A helical minibinder against an EF-Tu-like domain

The target is a translation elongation factor EF-Tu-like domain-containing protein from Candidatus Kerfeldbacteria, and the sequence used may be a single domain of it. The binding site is made mostly of loops, with a few strand residues, and mixes nonpolar patches with basic and neutral polar groups.

Target sequence: MGIQGGNLEDFRGKVIKVFNHIRCVGIEVKKGTLNKGDILMFVKDGSLSLRNPKVYKYTQRIDSIEIDHQPVDKVEKRQRCGVKINIPIPGTLPPNGAVVTRVPAG

The starting design is a helical minibinder of 79 residues: SYYSEFGGPDDELNQRVEDLINAVSFYLQQEGETPLLQRFAAIGQGDKELYKKLRAIVKENKKKSDEEIVDLMIAHLAQ

The predicted pose of the binder on its target:
Amino acid sequence: MGIQGGNLEDFRGKVIKVFNHIRCVGIEVKKGTLNKGDILMFVKDGSLSLRNPKVYKYTQRIDSIEIDHQPVDKVEKRQRCGVKINIPIPGTLPPNGAVVTRVPAG
Amino acid sequence: SYYSEFGGPDDELNQRVEDLINAVSFYLQQEGETPLLQRFAAIGQGDKELYKKLRAIVKENKKKSDEEIVDLMIAHLAQ
Repeated sequence: MGIQGGNLEDFRGKVIKVFNHIRCVGIEVKKGTLNKGDILMFVKDGSLSLRNPKVYKYTQRIDSIEIDHQPVDKVEKRQRCGVKINIPIPGTLPPNGAVVTRVPAG
Repeated sequence: SYYSEFGGPDDELNQRVEDLINAVSFYLQQEGETPLLQRFAAIGQGDKELYKKLRAIVKENKKKSDEEIVDLMIAHLAQ
């Protein structure tokens, strides 16, 4: 079995803040690293819907990442970053507490 | 930031407001409440008066559960 295809380490993050008026979320990296160009999936199970529990699921490539309002190419474990969410208004942003994982490119 | 525009150094209230706005948005989408969702969309377009009213609901009802406050927000939108 070859060691091919680059990064084998799983990424995990958590949404820790939602900014509805600027269409951004804050993410804390829990495991691995987040890199510019990664495709991330945001999942929150039914607890988001206080009256009709449904699963939130959304996937997006992340083309720009900021730490403290400065663009960066990479976010390490334990760091916090802001990312722009491309869902058009009035679509719902990934909620606080959503689990963030990396979707394989292929 | 939207919080800075309303001036407080304490963003705990504003963070709760953002979370509850997000929860209302998700609920309205799942229920197919298109007219209410369109009114709610004004938040993302910078409608400061709607945001202030929703924020006031949260501020006046701090001791209530998130579910109770979401109900109050939806009732406001449905007027």

All structures and changes in binding described here are computed, not measured. Each mutant is made from, and compared with, the best design up to that point, called the working design.

The first mutant changes V to F at position 70, in helix 4, where the valine rests against target L50. Once this substitution is introduced, the binder is predicted to bind more tightly. F70 reaches both L50 and R51, and binder I43 gains contact with target N20 and H21. The ring probably covers nonpolar surface that valine is too short to reach. The substitution is kept.

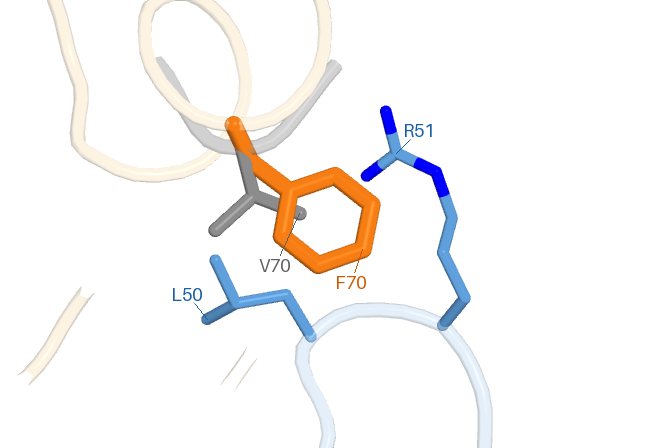
V to F at position 70 beside L50 and R51, with the old side chain gray, the new one orange and target residues blue. In every panel, a dashed line is a polar contact in that particular model; the text counts only contacts that most of the models share.

In helix 1, F26 touches target S49, K54, Y56 and T92, and its backbone hydrogen-bonds to T92. With F to L introduced at position 26, predicted affinity holds steady. Leucine retains only the contacts with Y56 and T92, which apparently suffice in this setting. The working design is unchanged.

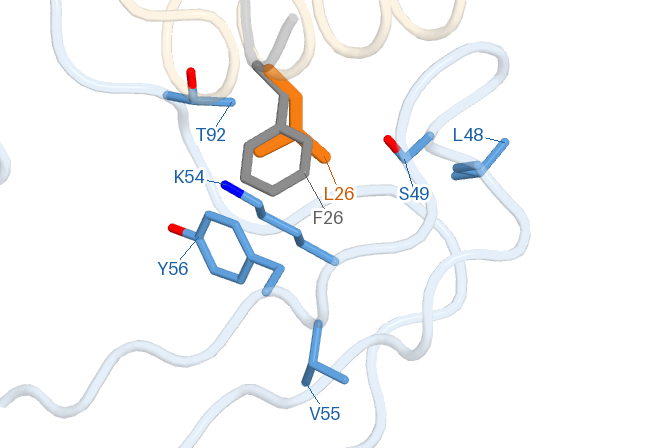
F to L at position 26, with target S49, K54, Y56 and T92.

The next mutant combines P to A at position 9, Q to E at 45 and L to F at 54. Only Q45, in helix 2, reaches the target, grazing I89. The result is predicted to bind more tightly than the working design. None of the new residues makes a lasting contact, but binder S25 and Q29 now hydrogen-bond to the backbone of target P90, Q29 having let go of T92. The benefit may be indirect and cannot be assigned to one substitution. All three are carried forward.

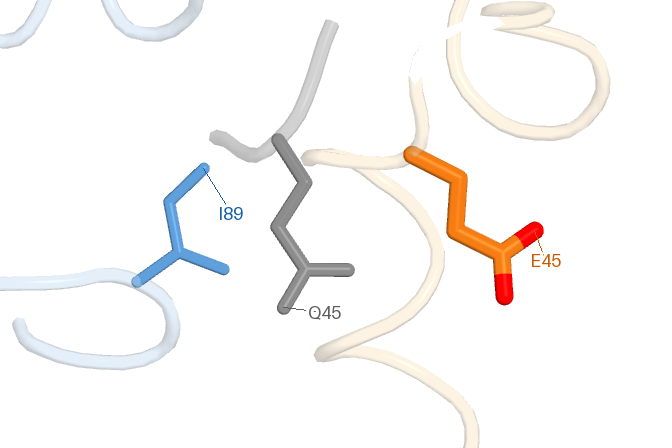
Q to E at position 45, near target I89.

F to L at position 26 is tried on this new background, where the ring lies against target L48, K54, Y56 and T92. Once it is introduced, the modelled binding becomes much weaker. L26 keeps only the backbone hydrogen bond to T92, and binder Y51 loses target H21. Whether leucine can stand in for the ring seems to depend on the rest of the binder. F26 stays.

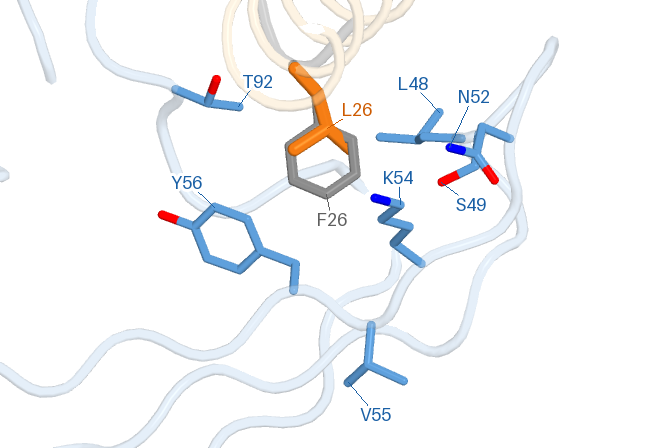
F to L at position 26, among target L48, K54, Y56 and T92.

Another mutant carries D to E at position 11, T to E at 34 and D to E at 66. D11 forms a salt bridge with target K17, T34 has no stable contact, and D66 brushes target L50. With these introduced, predicted affinity falls. E11 only skims K17, the other two sites gain nothing, and binder K48 loses target H21. The lost salt bridge may contribute, but its effect is not isolated. The mutant is dropped.

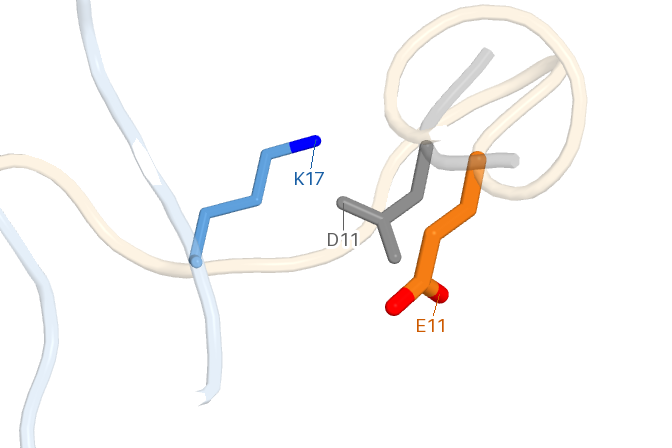
D to E at position 11, beside target K17.

D to E at position 11 is then evaluated alone, again replacing the partner of target K17. The mutant is expected to bind about as tightly as the working design, which is retained. Glutamate preserves the salt bridge, so the longer acid by itself does not explain the preceding loss.

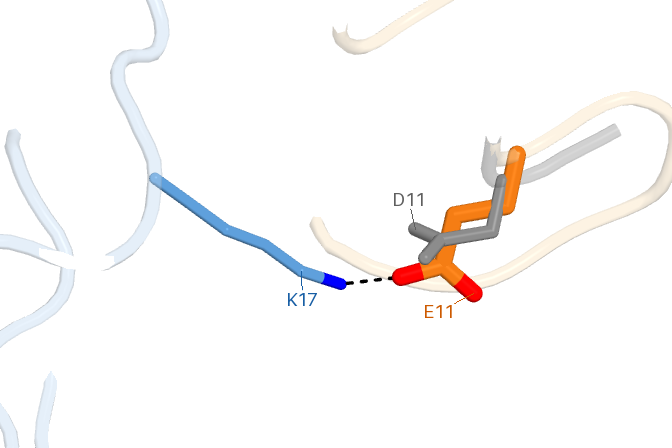
D to E at position 11 as a single substitution, with target K17.

The following mutant has Y to N at position 3, N to M at 22 and A to G at 41. Y3 touches target F19, N22 in helix 1 hydrogen-bonds to the backbone of target L93, and A41 in helix 2 meets target P90. Once these are introduced, predicted binding becomes far weaker, and no reliable bound arrangement emerges. Methionine lacks the hydrogen-bonding amide, and glycine removes a methyl group and can loosen a helix, but the cause is unresolved. None is kept.

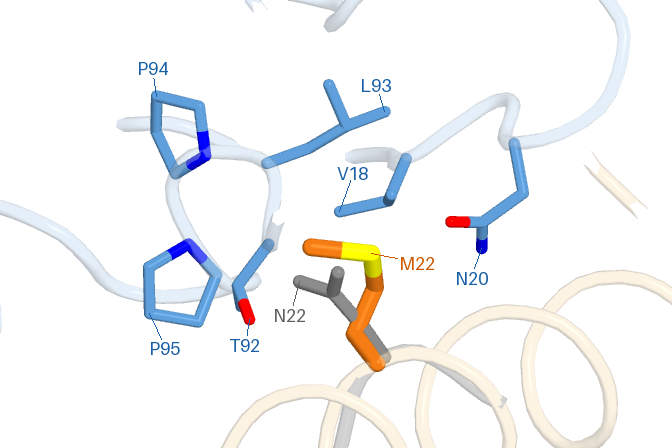
N to M at position 22, superimposed on the earlier complex, near target T92, L93 and P95.

F to L at position 26 is now paired with F to V at 40. F26 contacts target L48, K54, Y56 and T92, while F40, in helix 2, leans on target P90. With both introduced, predicted affinity rises. L26 touches N52 and T92, and V40 makes no lasting contact. Binder E18 gains a hydrogen bond to target H21, N22 meets P95, and the bonds of S25 and Q29 to P90 give way to an S25 backbone bond with T92. Since leucine alone fares badly on the same background, valine makes the difference, perhaps by letting helix 1 settle differently. Both are adopted.

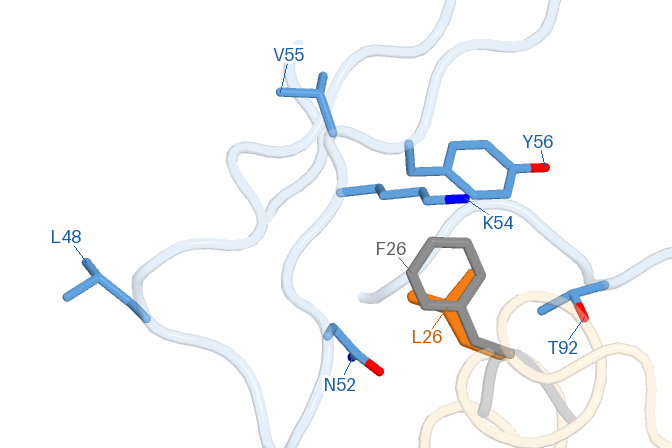
F to L at position 26, with target N52, K54, Y56 and T92.

Next come D to N at position 19, T to E at 34 and D to E at 66. D19, in helix 1, hydrogen-bonds to target N96, T34 has no stable partner, and D66 grazes target L50. This mutant is predicted to be a tighter binder than the working design. N19 touches N96 without the hydrogen bond, E34 brushes P90, and E66 has no lasting contact. These contacts do not explain the gain, and both glutamates also appear in an earlier mutant that fared worse. All three are carried forward.

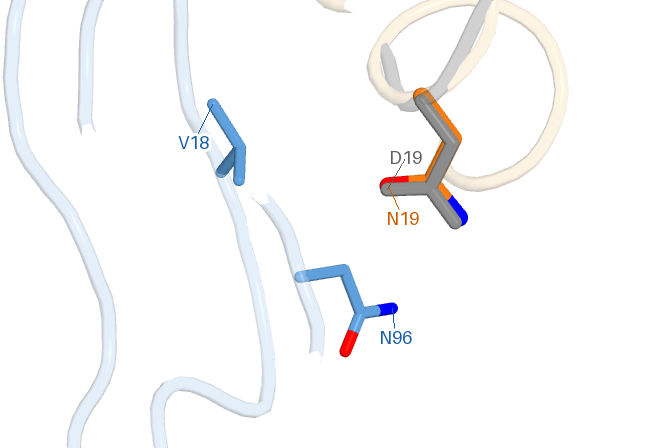
D to N at position 19, near target V18 and N96.

D to E at position 11 is combined with R to K at 39 and H to L at 76. None of the old residues holds a stable target contact in the working design. Once these are introduced, the binder is predicted to be neither tighter nor weaker. E11 just reaches target K17, binder A23 gains target L50, and the other two sites remain unengaged, consistent with little effect. The mutant is set aside.

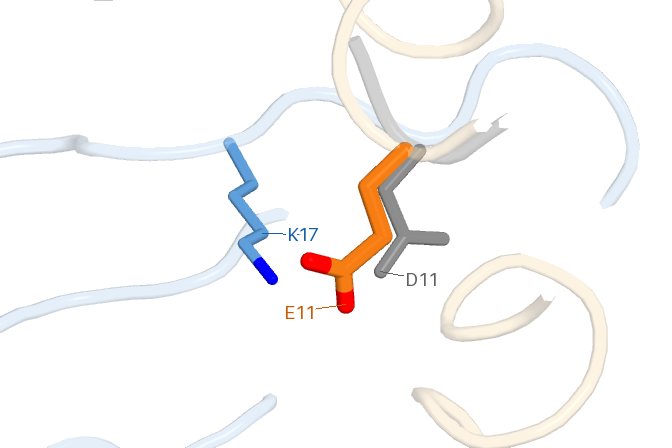
D to E at position 11, near target K17.

A related mutant joins D to E at position 11 with N to E at 14 and E to Q at 31, all helix 1 sites without lasting contacts. With these introduced, computed affinity is about the same. E11 forms a salt bridge with target K17, but an exposed ion pair may repay little more than the cost of displacing water. Nothing is adopted.

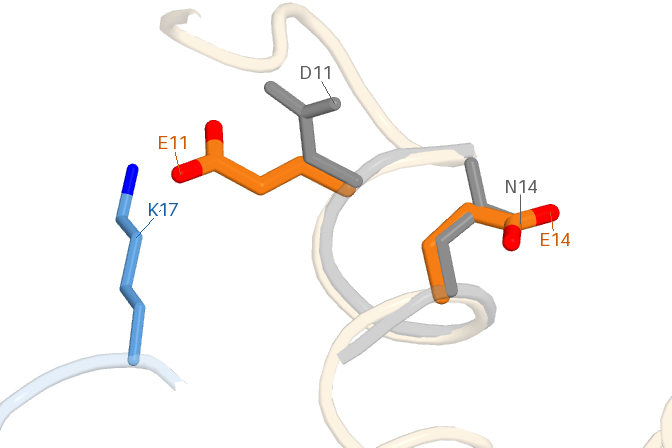
D to E at position 11 and N to E at 14, with target K17.

The next substitutions are S to R at position 1, L to K at 37 and I to A at 43. S1 grazes target E66, while in helix 2, L37 rests on target P90 and I43 on N20 and H21. The mutant is predicted to bind far more loosely than the working design. K37 still meets P90, but R1 and A43 have no stable contacts, binder E18 loses F19 and H21, and S25 loses its packing against T92. A charge beside proline and the loss of isoleucine's bulk are both plausible causes. The mutant is rejected.

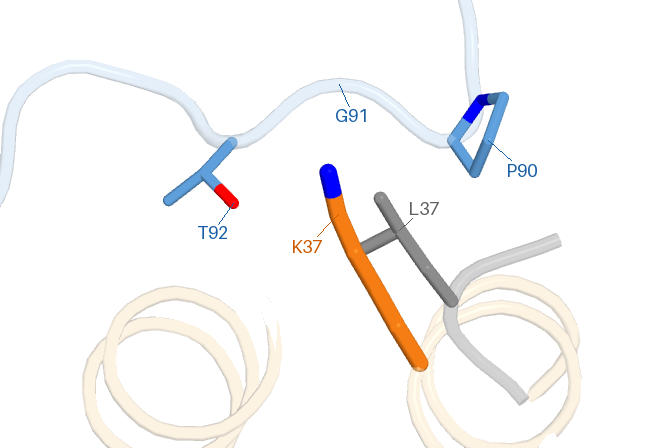
L to K at position 37, beside target P90, G91 and T92.

Another mutant changes N to F at position 19, Q to L at 30 and F to I at 70, residues that touch target N96, K54 and R51 respectively. Once these are introduced, predicted binding weakens. F19 still meets N96 and L30 adds N52, but I70 hardly reaches R51. This fits a preference for a ring at position 70, although the two nonpolar replacements beside polar target residues may also contribute. The working design stands.

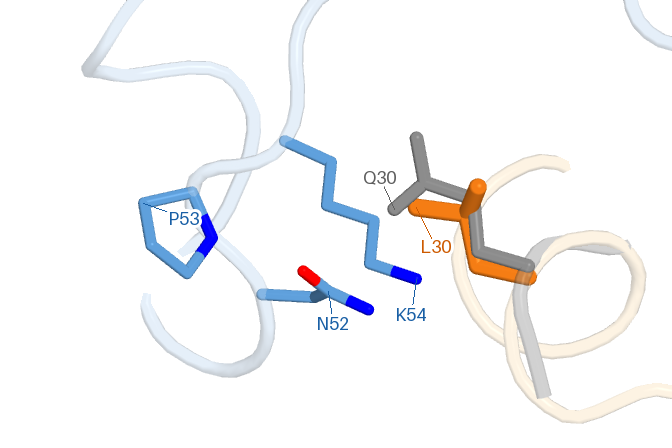
Q to L at position 30, near target N52, P53 and K54.

R to M at position 16, E to N at 33 and K to N at 63 replace helix 1 and loop residues with no stable target contacts. With them introduced, predicted affinity holds steady. The new side chains are equally unengaged, which probably explains the indifference, and they are not retained.

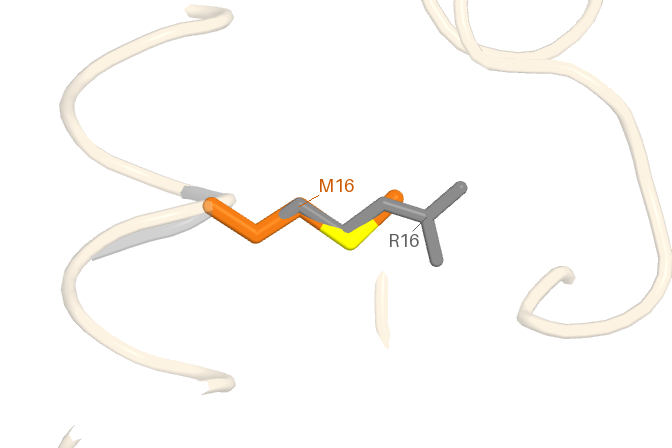
R to M at position 16, with no target residue close enough to draw.

D to E at position 11 and E to Q at 31 are evaluated as a pair, neither old residue having a lasting contact. The mutant is expected to bind as tightly as the working design. E11 pairs with target K17 and binder Y51 touches H21, but these additions seem to be worth little. Neither substitution is kept.

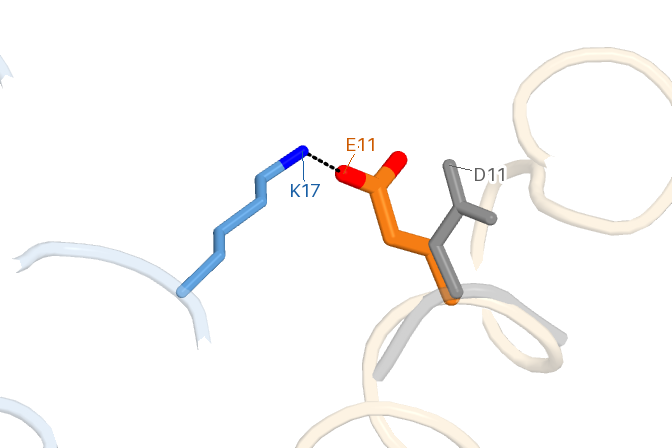
D to E at position 11, opposite target K17.

L to Y at position 37 replaces the leucine lying against target P90. Once it is introduced, the binder is predicted to be weaker. Y37 still touches P90 and hydrogen-bonds to the P90 backbone and to both backbone and side chain of T92, while binder Q29 loses its bond to the T92 backbone. Tyrosine may be competing for a partner that is already satisfied. L37 stays.

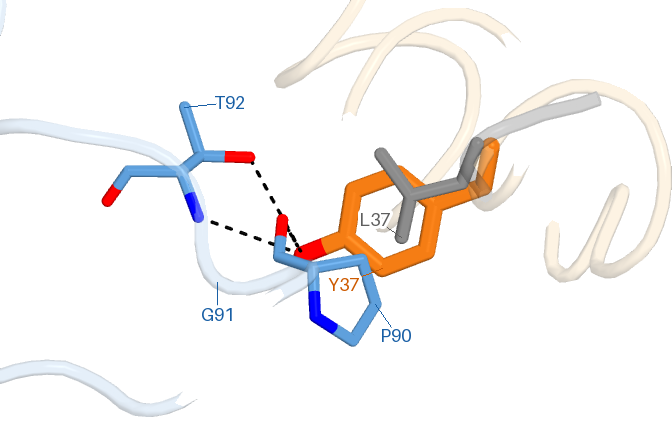
L to Y at position 37, with target P90, G91 and T92.

D to E at position 11 is paired with R to M at 16, both sites lacking stable contacts. With these introduced, modelled affinity is essentially unchanged. M16 remains unengaged, and the salt bridge from E11 to target K17 again brings no evident benefit. The working design is retained.

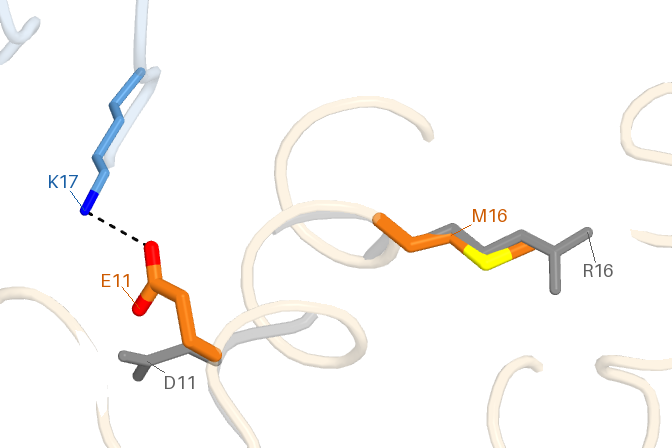
D to E at position 11 and R to M at 16, with target K17.

A further mutant carries Y to F at position 3, E to N at 18 and D to A at 71. Y3 grazes target I22. E18, in helix 1, lies along target V18, F19 and N20 and hydrogen-bonds to N20 and H21, while D71, in helix 4, forms a salt bridge with R51. The result is predicted to bind more loosely than the working design. F3 skims target F19 and D68, the shorter N18 holds only N20, and A71 cannot pair with R51. Either lost acid could account for the decline, and the mutant is discarded.

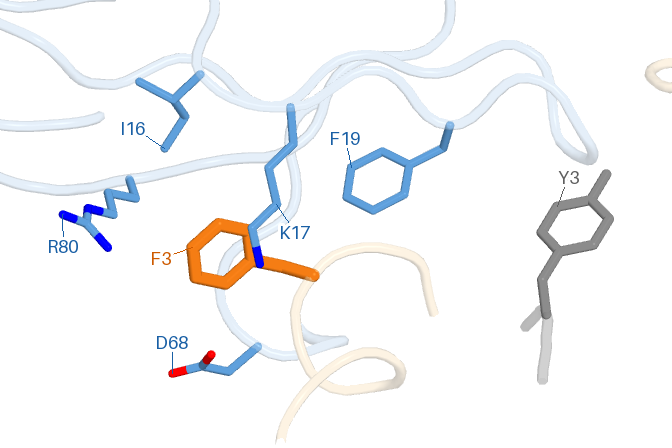
Y to F at position 3, with the earlier binder superimposed on the new complex, near target F19 and D68.

The best design overall is therefore the one completed by the substitutions at positions 19, 34 and 66. It carries A9, N19, L26, E34, V40, E45, F54, E66 and F70, has a confidently modelled interface, and is predicted to bind far better than the start.

Final sequence: SYYSEFGGADDELNQRVENLINAVSLYLQQEGEEPLLQRVAAIGEGDKELYKKFRAIVKENKKKSEEEIFDLMIAHLAQ

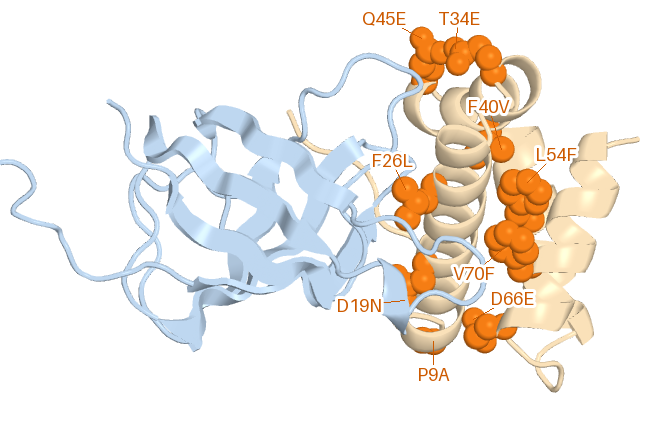
The final complex, with the target pale blue, the binder pale orange and side chains that differ from the start as orange spheres.

For this target, the predictions favor a polar face on helix 1: a long acid at position 18 for target N20 and H21, an amide at 22 for the L93 backbone, and S25 and Q29 for T92. On helix 2 they favor aliphatic side chains, with L37 and A41 against target P90 and I43 against N20 and H21. On helix 4 they favor an aromatic ring at 70 and acids at 67 and 71 around target R51. Only the preferences at 37 and 70 rest on single substitutions; the rest are inferred from contacts and combined mutants.

Leucine at 26 is favored together with valine at 40, and is unreliable without it. A salt bridge from position 11 to target K17 appears optional. The predictions argue against tyrosine at 37 and, less directly, against lysine there, smaller side chains at 18, 41, 43 or 70, and removal of the polar groups at 22 and 71.